# Shaping a minibinder against RimI

The starting design was an 89-residue helical minibinder that lay with its second and third helices against RimI, the ribosomal protein S18 acetylase of Pseudomonadota. All structures and binding outcomes described here were computed, and none came from an experiment.

Target sequence: MSNIRPIEARDLNALVPLCQEHAEYEGLTFTRSDQVERWDSLFFAPQPHLFGWVVDMAGPLQGYMTATIDTATWAARPFVYLDCLYLAPSIRRQGFGRRMMATLQRFACEHDCKEIQWQTPPDNDLGRAFYHSLRAQELTKSRFTLQVAHDPEFV

Starting binder: DPEFDDFENAPPDAPPDEAALRKINFAARQVRYAVEYYYEYGPSEEYYDVVEDSIKAVLRRLRRRGRARAFKRVLRILRVYQRLRRLMR

Structure prediction before any mutation:
Amino acid sequence: MSNIRPIEARDLNALVPLCQEHAEYEGLTFTRSDQVERWDSLFFAPQPHLFGWVVDMAGPLQGYMTATIDTATWAARPFVYLDCLYLAPSIRRQGFGRRMMATLQRFACEHDCKEIQWQTPPDNDLGRAFYHSLRAQELTKSRFTLQVAHDPEFV
Amino acid sequence: DPEFDDFENAPPDAPPDEAALRKINFAARQVRYAVEYYYEYGPSEEYYDVVEDSIKAVLRRLRRRGRARAFKRVLRILRVYQRLRRLMR
């Protein structure tokens, strides 16, 4: 029953094609570059910045989920931010979505977080229906991005 | 690989710091993961490509930051990997 497990360093090479599938599924682009080395630092530094789980079906990985712990200023408490959740087509509609969210809820409890937040594109009708079935509250906000110039030495 | 030939002979910098040592260790682990993958699942050119590209990405970063000593160590790891890759067909 536990095909869902925390990500390990040996998984990162296999995560690359899964991220490519995920991006294609959402109509986005994933350009392979130095992610494996950067992921290794993010997941496995002494104070990790990124947390992850994989669906391990005794072979190729069939899904992944990543999250961060962020801080809500007004609540003065941490919350979990769900950044990525992807299941390959072969394992969809088999309860893995609910099991991934249950895993994330246990993680939130372990880190004294009372809330999980995430975003999904507004035209993701199937995902939104799934999230509503979990009793998630939907909020509408505009998301902004601003490019920041960096010195090449910063990396 | 000719991409890295120009920097291979760069003058030595200061000894590798902790960040550079982590990159060397990362590259070494990538080779181990490829060998382990081969014995567990058999040959996979896709997996080997990801491993090779990840090591090359480290080389490009070390070159950009002028880390000649760490660069030379990772380049040796890449060359060992490329030889092993030919045997794991």

On the binder's second helix, Phe26 rested on target Val36, Glu37 and Asp40, flanked by salt bridges from binder Lys23 and Arg29. Further along, Gln30 hydrogen-bonded to target Asn13, and Tyr33 covered target Ala9 and Arg10. The third helix stretched from target Pro17 to Glu153.

## 1. Position 18

The first variant put proline in place of binder Glu18, a second-helix residue with no lasting target contact. Compared with the starting baseline, its predicted binding was judged equivalent, and it was not kept. Proline made no steady contact either; lying near the helix's beginning probably made its rigid ring tolerable.

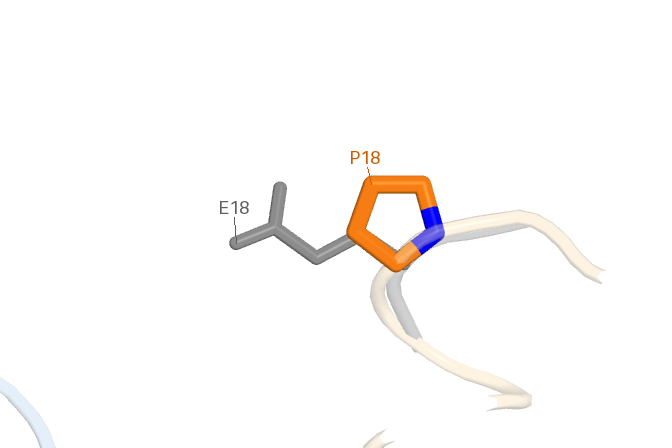
Proline in place of binder Glu18, with the old side chain gray and the new one orange; target residues, blue in close-ups, are too distant to appear. In every panel, a dashed line is a polar contact in that particular model; the discussion ignores those that don't recur across predictions.

## 2. Positions 18 and 20

Proline in place of binder Glu18 was paired with glutamate in place of Ala20, which also lacked a steady target partner. Affinity was estimated to be close to that of the baseline, which stood. Neither new residue engaged RimI, which likely explained the indifference.

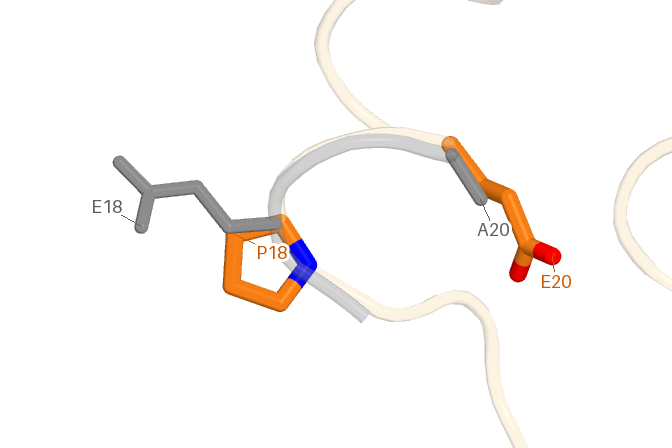
Proline in place of binder Glu18 and glutamate in place of Ala20.

## 3. Positions 26 and 33

The binder received tyrosine in place of Phe26, which touched target Val36, Glu37 and Asp40, and glutamine in place of Tyr33, which touched target Ala9 and Arg10. Introducing them gave a steep decline in predicted binding. The variant could not be placed reliably on RimI. A crowded hydroxyl at 26, the missing ring at 33, or both may have been responsible.

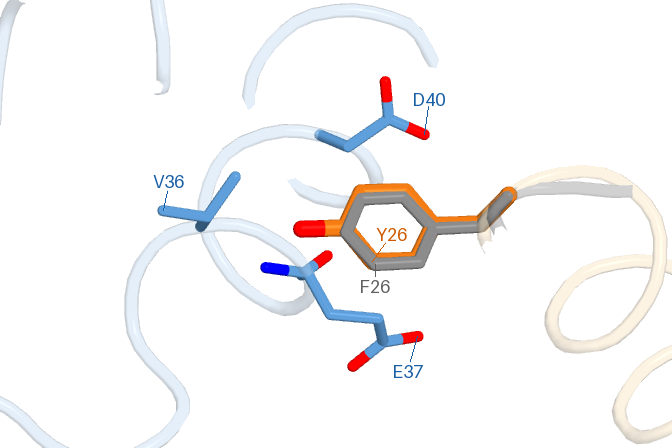
Tyrosine in place of binder Phe26, overlaid on the baseline pose beside target Val36, Glu37 and Asp40.

## 4. Positions 33 and 54

Two changes were made to the binder: arginine in place of Tyr33, over target Ala9 and Arg10, and threonine in place of Ser54, against target Val36. The computed outcome was a large decline in binding. No trustworthy arrangement emerged. Arginine might have repelled target Arg10, though threonine's effect could not be separated.

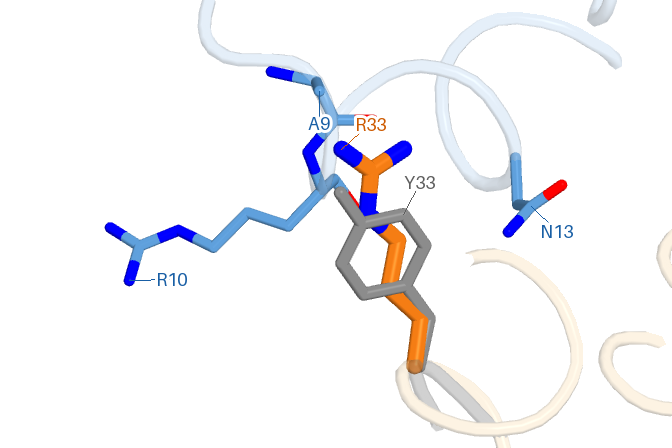
Arginine in place of binder Tyr33, overlaid on the baseline pose near target Ala9, Arg10 and Asn13.

## 5. Position 20

Glutamate in place of binder Ala20, which had no stable contact, was assessed alone. Modelled binding was judged equivalent, leaving the baseline unchanged. Glu20 found no partner. Elsewhere, gains such as a salt bridge from binder Glu40 to target Arg10 may have offset packing lost at target Val36 and Glu37.

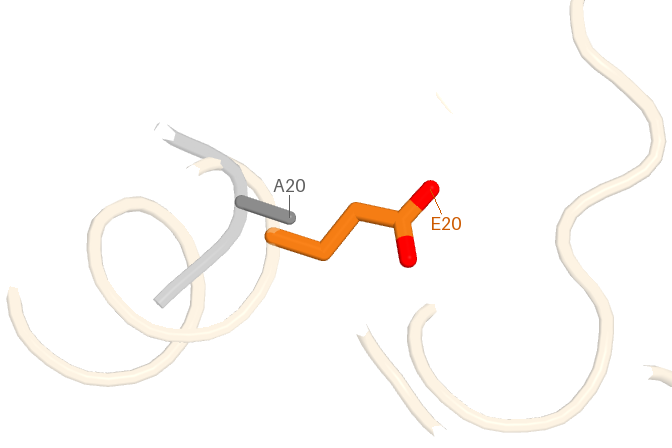
Glutamate in place of binder Ala20.

## 6. Positions 33 and 53

Arginine in place of binder Tyr33, the ring on target Ala9 and Arg10, came with glutamate in place of Asp53, which bridged to target Arg32. Affinity was estimated to be far below the baseline's. The binding geometry was uncertain. Arg33, shared with variant 4, was the natural suspect, although neither variant isolated it.

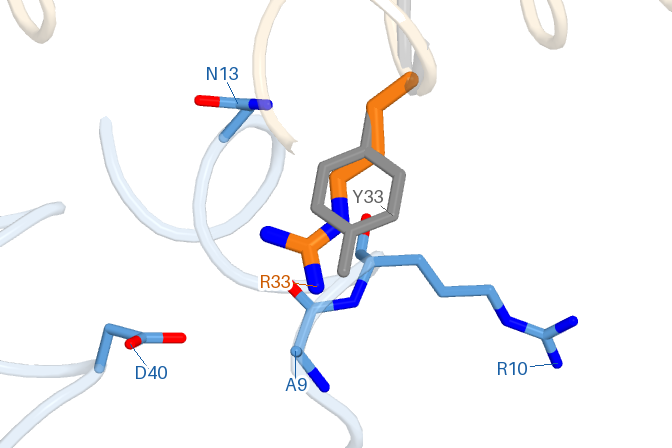
Arginine in place of binder Tyr33, overlaid on the baseline pose with target Ala9, Arg10, Asn13 and Asp40.

## 7. Positions 33 and 36

This variant carried phenylalanine in place of binder Tyr33, on target Ala9 and Arg10, and tryptophan in place of binder Glu36, which had no regular partner. Introducing the pair improved predicted binding, and it became the baseline.

Phe33 preserved the old packing, suggesting that the hydroxyl was dispensable, while Trp36 settled against target Arg10. Aromatic rings pack well along arginine and can attract its charge. That plausibly helped, but the gain belonged to the two mutations together.

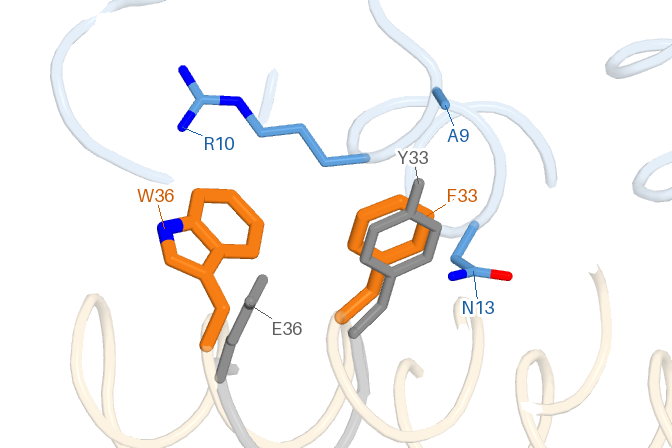
Phenylalanine in place of binder Tyr33 and tryptophan in place of Glu36, with target Ala9, Arg10 and Asn13.

## 8. Position 26

One change was made: methionine in place of binder Phe26, which lay on target Val36, Glu37 and Asp40. The predicted outcome was a sharp decline in binding. No dependable pose was found. Since methionine is hydrophobic but flexible, the site apparently needed the flat, rigid shape of the ring.

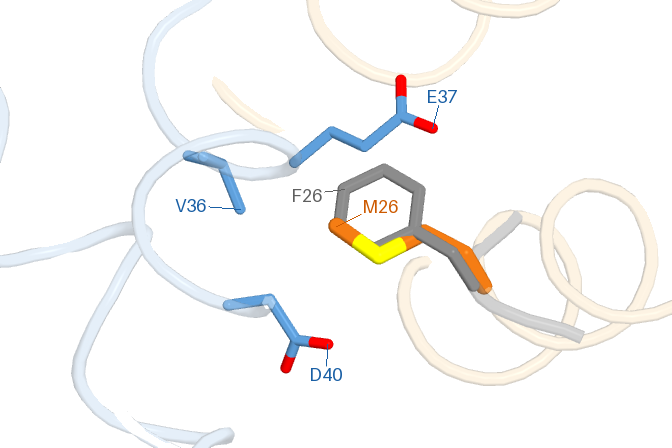
Methionine in place of binder Phe26, with target Val36, Glu37 and Asp40.

## 9. Positions 46 and 50

The binder's third helix took tyrosine in place of Glu46, which touched target Pro17, and serine in place of Val50, which touched target Asn13 and Val16. Computed binding was judged level with the baseline, and neither mutation was retained.

Tyr46 covered target Val16 and Pro17. Ser50 left Val16 but hydrogen-bonded to Asn13, while binder Tyr47 lost its own bond to that residue. The exchanges seemed to cancel.

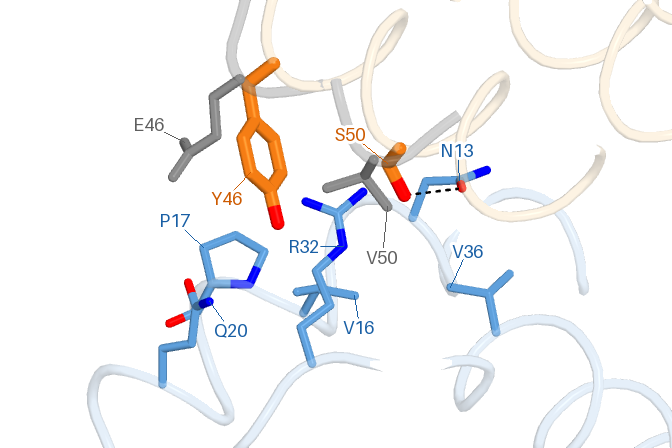
Tyrosine in place of binder Glu46 and serine in place of Val50, with target residues including Asn13, Val16 and Pro17.

## 10. Positions 65 and 73

Phenylalanine in place of binder Arg65, by then salt-bridged to target Glu153, accompanied glutamine in place of Arg73, which made no steady contact from the fourth helix. Affinity was estimated to be higher than the baseline's, and both were carried forward.

Phe65 lay against target Pro152, Glu153 and Phe154, and binder Ala19, Ala20 and Lys23 also gathered around Phe154. Binder Arg61 lost its salt bridges to target Asp34 and Glu37 but escaped the like charge of target Arg38. Burial of Phe154 was a likely benefit, although neither mutation was tested alone.

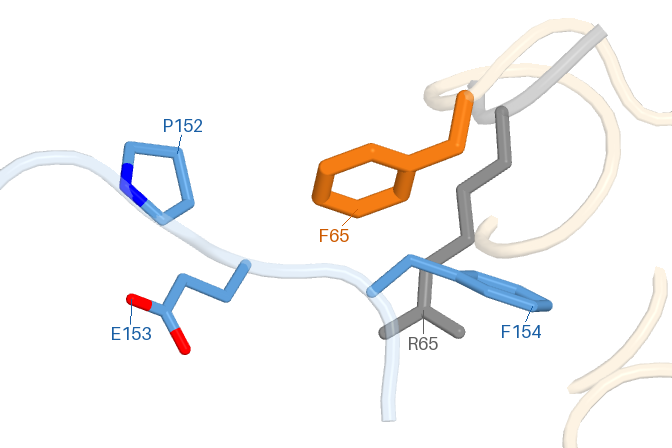
Phenylalanine in place of binder Arg65, with target Pro152, Glu153 and Phe154.

## 11. Positions 23 and 33

The binder received arginine in place of Lys23, which contacted target Glu37, Phe154 and the Val155 backbone, and lysine in place of Phe33, which covered target Ala9 and Arg10. Introducing both brought a large drop in expected binding. The complex was too uncertain to read contacts from. A positive charge facing Arg10 was again suspect, but the bulkier Arg23 could also have interfered.

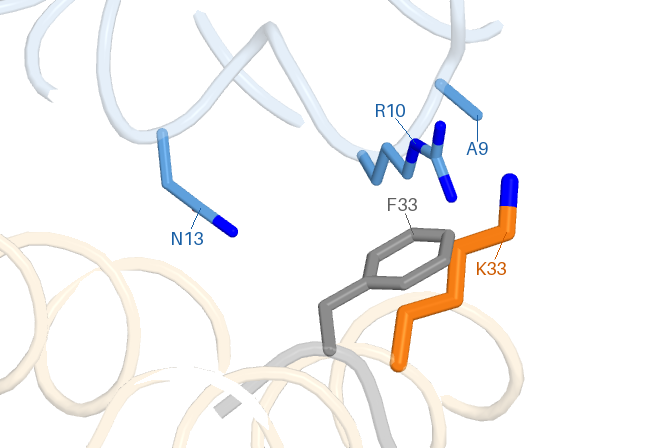
Lysine in place of binder Phe33, overlaid on the baseline pose near target Ala9, Arg10 and Asn13.

## 12. Positions 26 and 33

Two binder rings were exchanged: leucine in place of Phe26, on target Val36, Glu37 and Asp40, and methionine in place of Phe33, on target Ala9 and Arg10. The modelled outcome was much weaker binding. The variant had no convincing placement. As in variant 8, hydrophobicity alone appeared insufficient, though the change at 26 might have explained the whole loss.

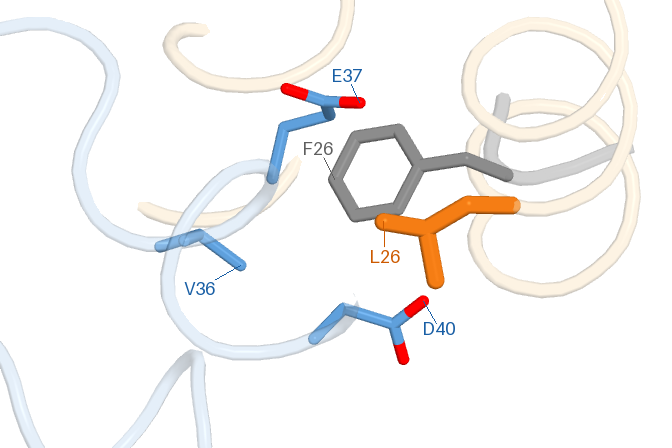
Leucine in place of binder Phe26, overlaid on the baseline pose beside target Val36, Glu37 and Asp40.

## 13. Position 20

Aspartate in place of binder Ala20, which now touched target Phe154, was compared with the baseline. Predicted binding was judged equivalent, and alanine stayed. Asp20 only grazed Phe154, and binder Arg64 and Phe65 lost touch with target Pro152, suggesting that these peripheral contacts mattered little.

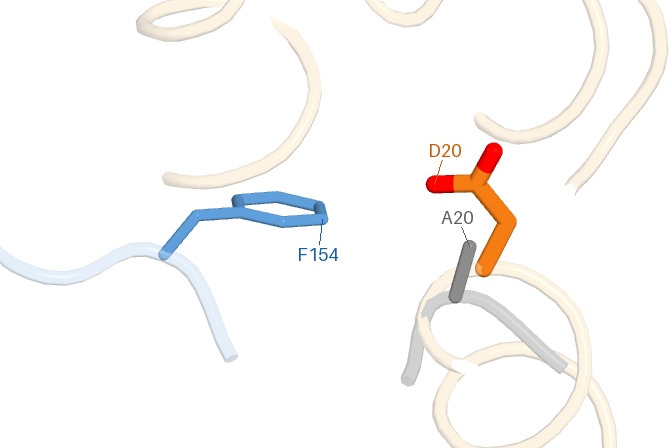
Aspartate in place of binder Ala20, with target Phe154.

## 14. Position 48

Phenylalanine in place of binder Tyr48 removed a hydroxyl from a third-helix residue with no persistent target contact. Affinity was estimated to exceed the baseline's, and the mutation was adopted. Phe48 did not engage RimI either, so the contacts did not explain the gain.

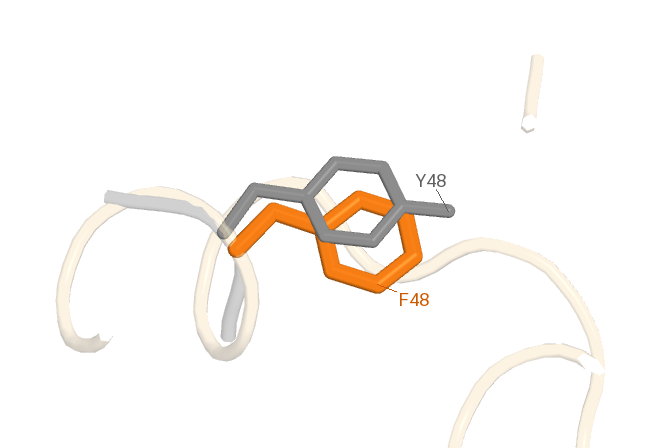
Phenylalanine in place of binder Tyr48.

## 15. Position 30

This variant had glutamate in place of binder Gln30, a hydrogen-bond partner of target Asn13. Introducing it produced a large decline in predicted binding. The hydrogen bond survived, but binder Phe26, Ser54 and Val58 lost their packing on target Asp40, Val36 and Glu37, respectively. A negative charge near this acidic patch may have loosened the fit.

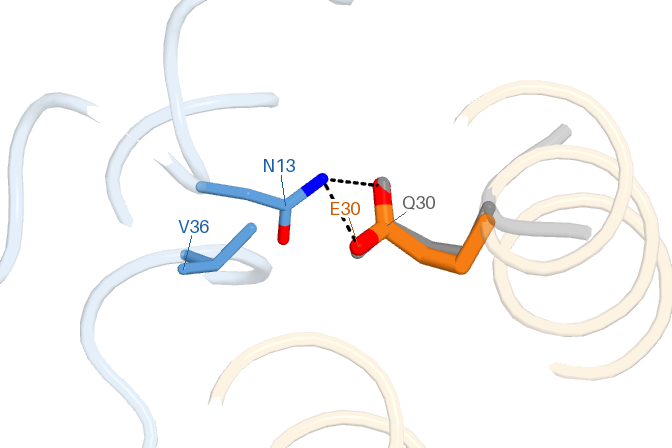
Glutamate in place of binder Gln30, with target Asn13 and Val36.

## What RimI asked of a binder

Variant 14 was the best design overall, predicted to bind far better than the start. It carried the new residues Phe33, Trp36, Phe48, Phe65 and Gln73.

Final binder: DPEFDDFENAPPDAPPDEAALRKINFAARQVRFAVWYYYEYGPSEEYFDVVEDSIKAVLRRLRRFGRARAFKQVLRILRVYQRLRRLMR

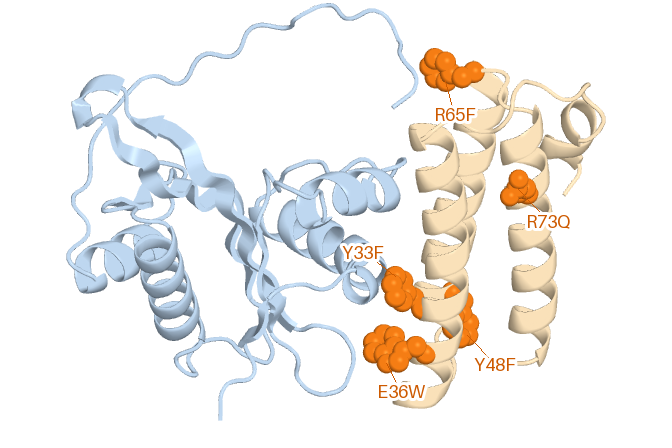
The final complex, with RimI pale blue, the binder pale orange and side chains that differ from the start as orange spheres.

The predictions favored a second helix with phenylalanine at 26 against target Val36, Glu37 and Asp40, neutral glutamine at 30 facing target Asn13, and aromatic rings at 33 and 36 on target Arg10. Binder Lys23 and Arg29 supplied positive partners for the acidic patch. Phenylalanine at 65, beside target Phe154, was favored together with Gln73, and phenylalanine at 48 helped without steady target contact.

The predictions argued against replacing binder Phe26, even with another hydrophobic residue, and against a negative charge at 30. Every variant without a ring at 33 also fared much worse, although each carried a second mutation. Binder positions 18 and 20, and 46 and 50 as a pair, accepted the mutations tried with no predicted gain.